A nanobody against the strand surface of limonene-1,2-epoxide hydrolase

A protein surface built largely from β-strands poses a mixed chemical problem. Nonpolar side chains lie beside charged ones and backbone groups, so a partner must cover the greasy parts without stranding polar atoms away from water. Here that surface belongs to limonene-1,2-epoxide hydrolase from Pseudonocardiaceae, and the binder is a nanobody. All structures and effects on binding described here come from computation, and nothing has been measured.

The target sequence is: MARQFGLLHRLYTECEVEITNIATNGEVVLTERFDVIRRGNWSARFWVCGTFVVRGGRVVLWRDYYDQAAFLGSCLAGVGRVAVAGVRGKR

The starting nanobody is: QVQLQESGGGLVQPGGSLRLSCAASGSIKNFLFTGWYRQPPGKQREWVATIFLDGVTHYADSVKGRFAISRDNAKNTVYLQMNDLKPEDTAVYYCNALYGYKGSWGQGTQVTVSS

Predicted starting complex, target first:
Amino acid sequence: MARQFGLLHRLYTECEVEITNIATNGEVVLTERFDVIRRGNWSARFWVCGTFVVRGGRVVLWRDYYDQAAFLGSCLAGVGRVAVAGVRGKR
Amino acid sequence: QVQLQESGGGLVQPGGSLRLSCAASGSIKNFLFTGWYRQPPGKQREWVATIFLDGVTHYADSVKGRFAISRDNAKNTVYLQMNDLKPEDTAVYYCNALYGYKGSWGQGTQVTVSS
């Protein structure tokens, strides 16, 4: 089930989608992708499987599945990358 | 921040053909789907055709058999080939694409089918 908490929306200012697999069955679209969210120099990349229902050219259902622990891990790795870049590039 | 620009509209006689283009500022291989919509005079916007990333296409019944949607990843462009045009096809045509979690719309191109 897709979940968009207010916290997730507050974490990023940009989102990119790297679709790795897509399949359709009538109005239903199944996707495998990596979503990349960014805020300034921080970024997190996480694996997502999602289902969309597209009817008359409009998305009428959007349901994403992703591992919340892996998501958190990706966010923390992003923090680590910013911290390392700061040590190397500026004091 | 993806920008879409429609072109190829114009005046054409019934039975004629036009090819509309939707040029994108970002890579269209990252669009989940791209679609064409139209707004006839005094009416609400209606769906025309959709092409998904895997190449599957869908059409509204009113245009099936006459219109063809296609994409060219190298040119970052989605096309709508419109054949056997009828006066009821007169509308402003818009393209729309889903990129990431956001939909993006172009500014529209006028198609007029009249003798």

Residues are numbered sequentially along each chain, without an antibody numbering scheme. Every swap is in the nanobody, and each design is compared with the template, the best design up to that point.

G103E, in CDR3, ranks higher than the starting sequence and becomes the template. The model cannot place the starting nanobody reliably, but it does place this one, with E103 just grazing target G57. So light a touch does not explain the gain. Replacing a flexible glycine may steady the loop.

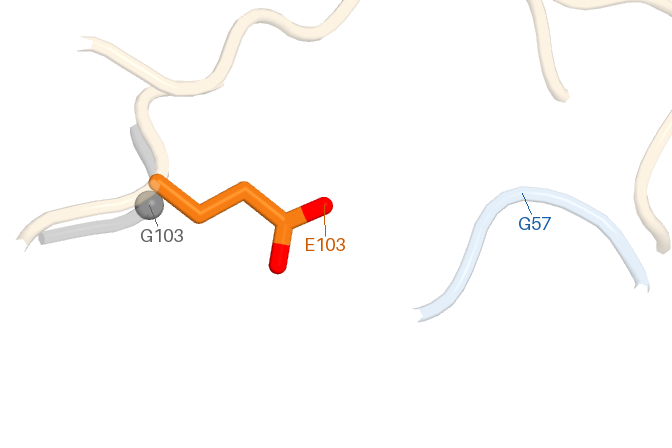
G103E beside target G57, with the old side chain in gray, the new one in orange and target residues in blue. In every panel, a dashed line is a polar contact in that particular model; the text goes by what most predictions agree on, which may be fewer bonds.

L98I, also in CDR3, ranks far lower. The leucine rests against target W62, and with isoleucine the binding position becomes uncertain. The two are equally large and similarly nonpolar, so shape is the likely cause: isoleucine branches next to the backbone and may fit the indole ring or the loop less well.

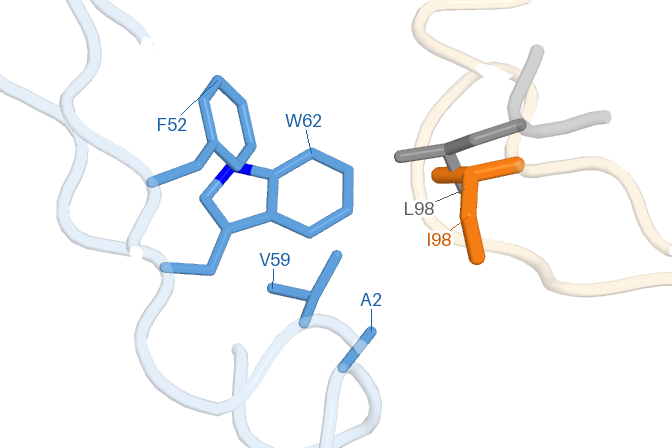
L98I with target A2, F52, V59 and W62.

The same exchange in CDR2, L53I, ranks lower. Both side chains lie against target I19 and I22, and binder Y101 even gains hydrogen bonds to target R33 and D64. The contacts do not account for the drop, though branching near the backbone may strain the loop.

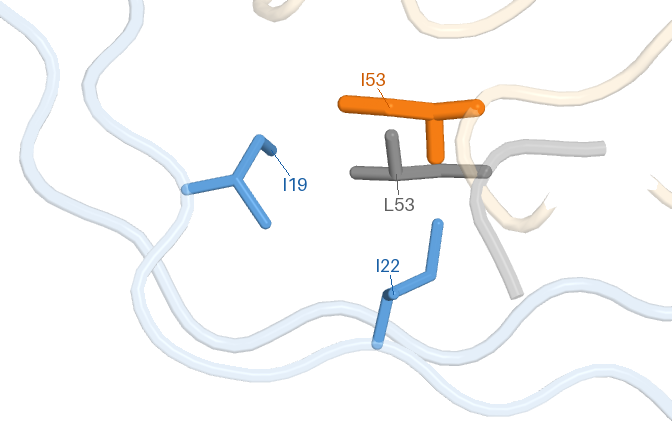
L53I with target I19 and I22.

The CDR1 pair N30W/F33W ranks lower. In the template, N30 skims target V17, E18 and I19, while F33 sits on target V59. The double tryptophan has no dependable placement. Crowding is plausible, but neither swap can be singled out.

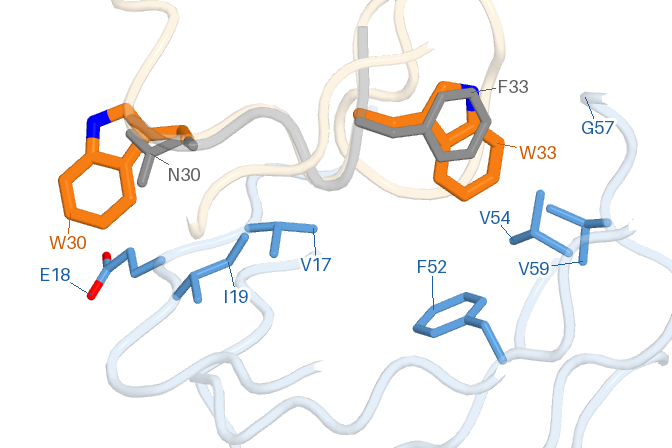
N30W/F33W with target V17, E18, I19, F52, V54, G57 and V59.

T50K/Y101R, spanning CDR2 and CDR3, also ranks below the template. T50 only brushes target G57, whereas Y101 nestles among target Y12, C15, D35 and W62 and hydrogen-bonds to D35. Arginine could in principle pair with that aspartate, yet the model finds no settled complex. Either the lost ring or the added charges could be responsible.

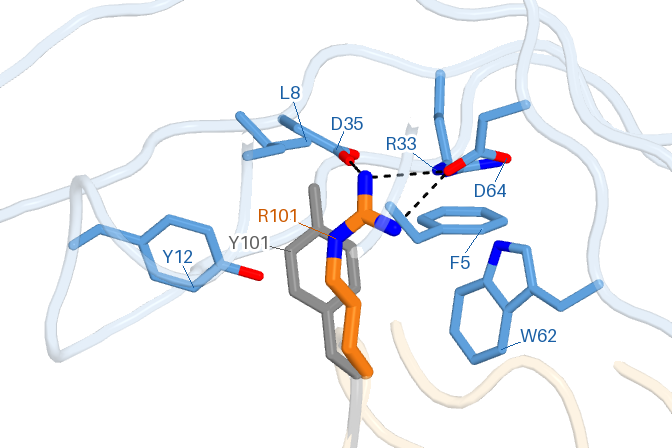
Y101R with target F5, L8, Y12, R33, D35, W62 and D64.

With F52G in CDR2, the design ranks far lower. The binder's phenylalanine covers target V29 and V54, and without it the placement is unreliable. Glycine probably leaves those valines uncovered and may also loosen the loop.

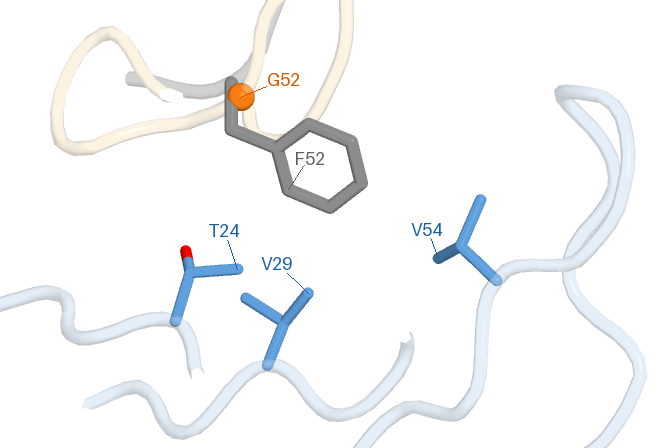
F52G, laid onto the earlier design's pose, with target T24, V29 and V54.

F31M, in CDR1, ranks about level with the template and is not kept. Either side chain makes only glancing contact with target I19, and a new contact between binder F33 and target V54 brings no clear benefit. Position 31 appears peripheral.

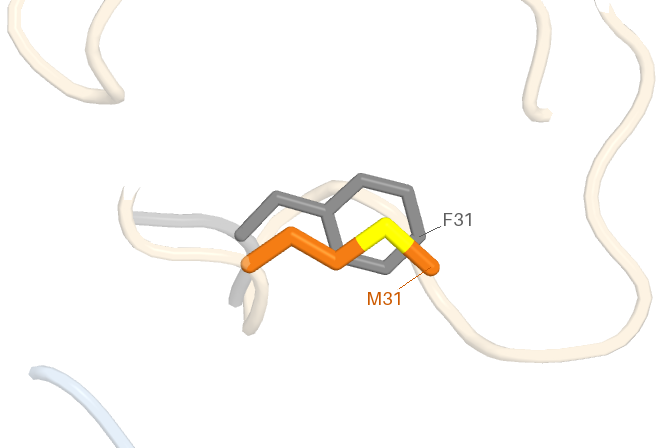
F31M, with no target residue close enough to be drawn.

F52D/Y101R ranks far lower. It replaces both the ring over target V29 and V54 and the tyrosine that bonds to target D35, and no reliable complex emerges. A carboxylate is a poor match for valines, although this pair cannot show how much each swap costs.

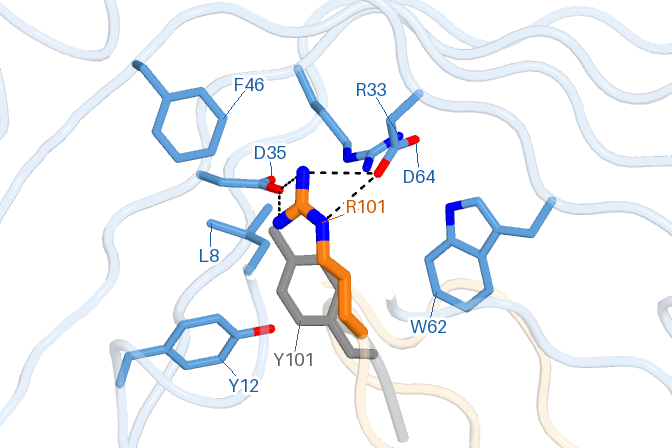
Y101R with target L8, Y12, R33, D35, F46, W62 and D64.

D54N/L98F, in CDR2 and CDR3, ranks far higher and becomes the template. N54 keeps the aspartate's contact with target I22 and a hydrogen bond to T24, while shedding the charge and the bond to the T24 backbone. F98 extends beyond the leucine's contact with target W62 to reach target F52 and V59. Binder F33 also gains target V54 and G57, and binder F52 gains T24. A fuller aromatic cluster and a neutral group beside I22 are both reasonable explanations, but their contributions cannot be separated.

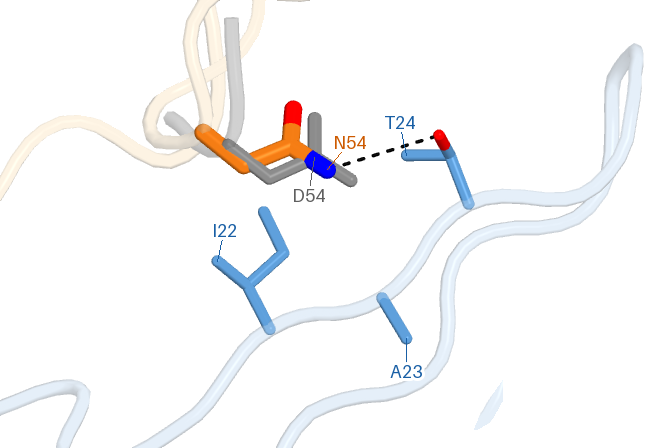
D54N with target I22, A23 and T24.

Against this new template, F33H/Y99I, in CDR1 and CDR3, ranks far lower. F33 lies across target V54, G57 and V59, while Y99 leans on target V17 and hydrogen-bonds to its backbone. After the swaps, the model no longer places the nanobody with confidence. Histidine is more polar than phenylalanine and isoleucine lacks tyrosine's ring, so either could disturb the fit.

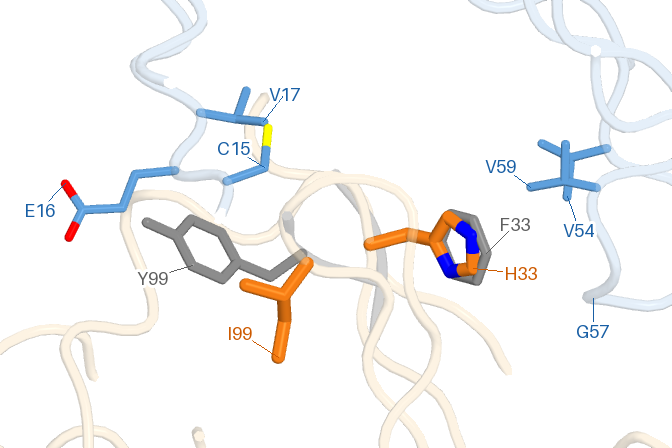
F33H/Y99I with target C15, E16, V17, V54, G57 and V59.

Y101V ranks lower. The tyrosine reaches target Y12, C15, V17, D35 and W62, but valine retains only W62 and cannot hydrogen-bond to D35. Binder L32 gains target I22 as binder F52 loses T24. Position 101 seems to need both reach and a polar tip.

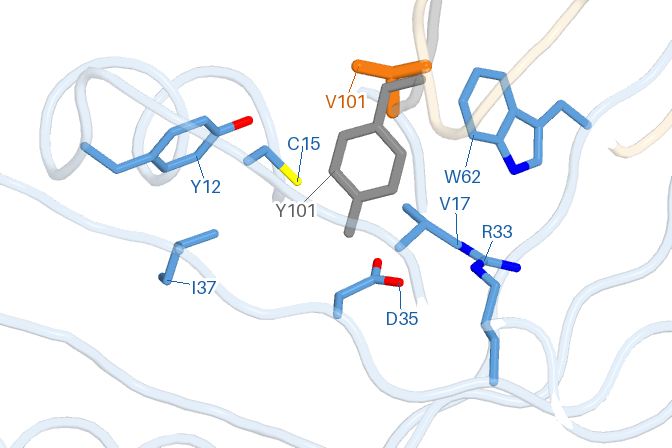
Y101V with target Y12, C15, V17, R33, D35, I37 and W62.

F31I/Y101N likewise ranks lower. Position 31 still just skims target I19, while N101, like valine, keeps only target W62. Binder H58 gains a hydrogen bond to the backbone of target G26, but binder F33, F52 and F98 each give up some contact. The shortened residue 101 is the likelier cause, though it is not isolated here.

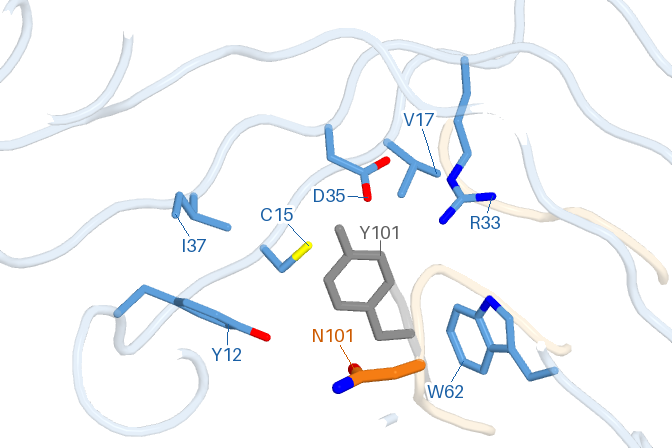
Y101N with target Y12, C15, V17, R33, D35, I37 and W62.

L32T, in CDR1, gives a lower-ranking design. Threonine still meets target I19 and F52, but is smaller and more polar than leucine. Binder F33 loses target G57, F98 loses target F52, and framework Y37 loses its hydrogen bond to the backbone of target G56. New bonds from Y101 to target R33 and D64 do not make up the difference. Leucine may help seat the neighbouring rings.

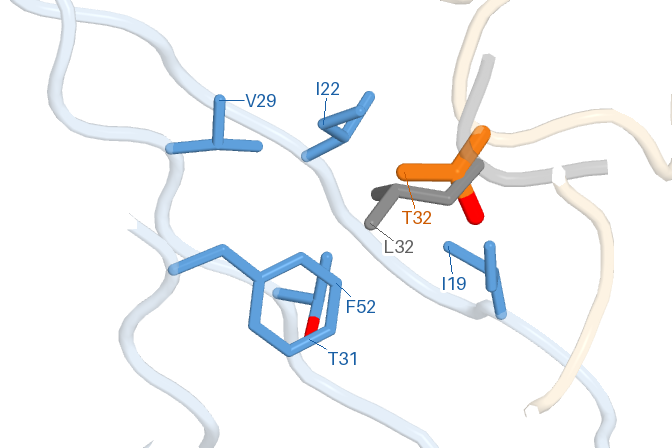
L32T with target I19, I22, V29, T31 and F52.

N54V ranks far lower. The new valine touches target I22 and T24 but cannot form asparagine's side-chain hydrogen bond to T24. Farther away, binder N30, Y99 and Y101 gain contacts, while L32 loses target I19 and Y101 loses target Y12. A small polar residue probably suits this spot, through hydrogen bonding or the loop shape it permits.

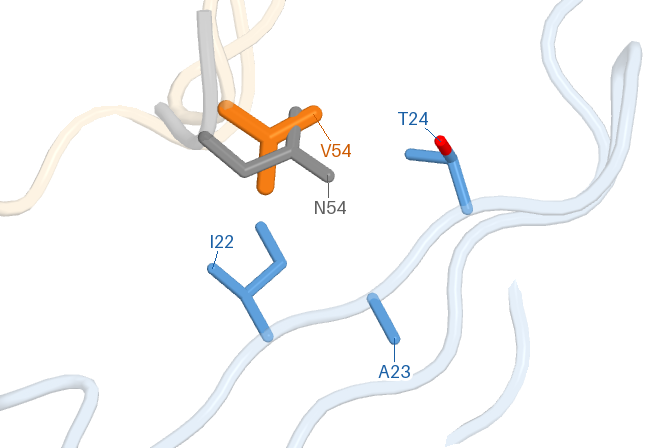
N54V with target I22, A23 and T24.

N30W/F52T ranks far below the template. W30 presses against target V17, E18 and I19, which asparagine only skims, but T52 loses target V54 and scarcely reaches T24 and V29. Binder L32 and F33 pick up contacts, while the bond from Y37 to target G56 disappears. The result agrees with the earlier removals of the ring at 52, although tryptophan may share the blame.

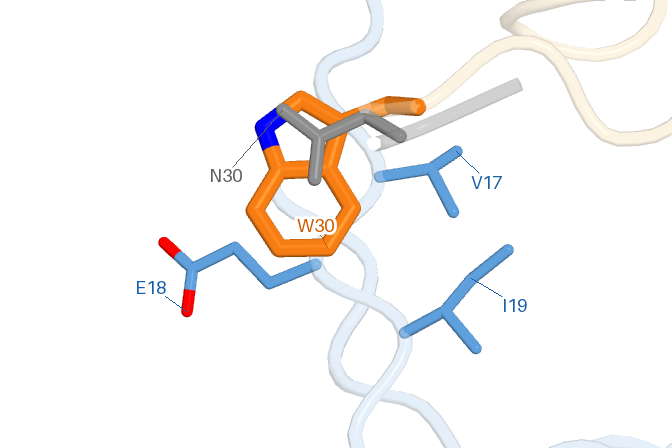
N30W with target V17, E18 and I19.

L53G ranks higher and becomes the template. Glycine gives up leucine's contact with target I19 and only grazes I22, and binder L32 also loses I19. In exchange, binder N30 settles against target V17 and E18 and hydrogen-bonds to the backbone of I19. Removing bulk, or freeing the CDR2 backbone, may let CDR1 approach that strand, which would also fit isoleucine's poor showing at 53.

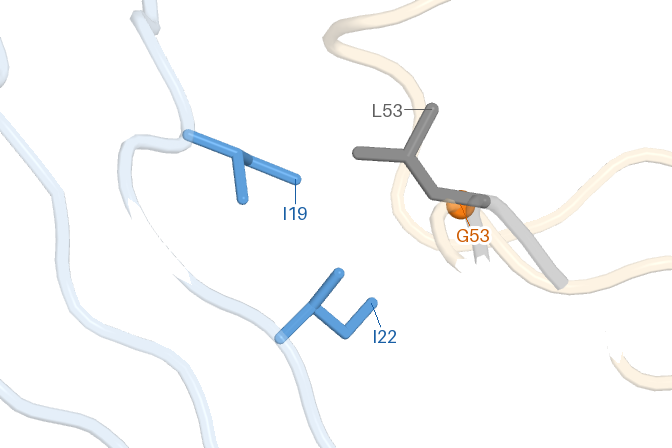
L53G with target I19 and I22.

The best design overall carries L53G/D54N/L98F/G103E. It ranks far higher than the start, and its interface is predicted with confidence.

Its sequence is: QVQLQESGGGLVQPGGSLRLSCAASGSIKNFLFTGWYRQPPGKQREWVATIFGNGVTHYADSVKGRFAISRDNAKNTVYLQMNDLKPEDTAVYYCNAFYGYKESWGQGTQVTVSS

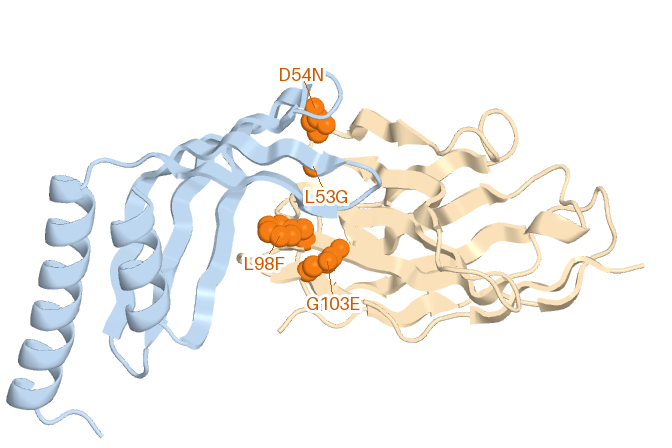
The final complex, with the target in pale blue, the binder in pale orange and side chains that differ from the start as orange spheres.

The predictions favor a binder that covers the target's nonpolar strand residues with rings and leucine. Binder F33 lies over target V54, G57 and V59, binder F52 over T24, V29 and V54, and binder F98 against F52, V59 and W62. Binder L32 adds contact with target V29 and F52. At 101 the preference is for tyrosine, which reaches target Y12, C15 and W62 while bonding to D35.

Backbone hydrogen bonds border this core in the model, from binder N30 to target I19, Y99 to V17, and Y37 to G56, with framework W47 resting on the same target loop as Y37. The predictions also favor glycine at 53, glutamate at 103 and a small polar residue at 54, although the final model shows N54 against target I22 without its bond to T24. They argue against β-branched residues at 32, 53, 54 and 98, and against removing the rings at 52 and 101. Extra contacts alone are a poor guide, since several designs gain them and still rank lower.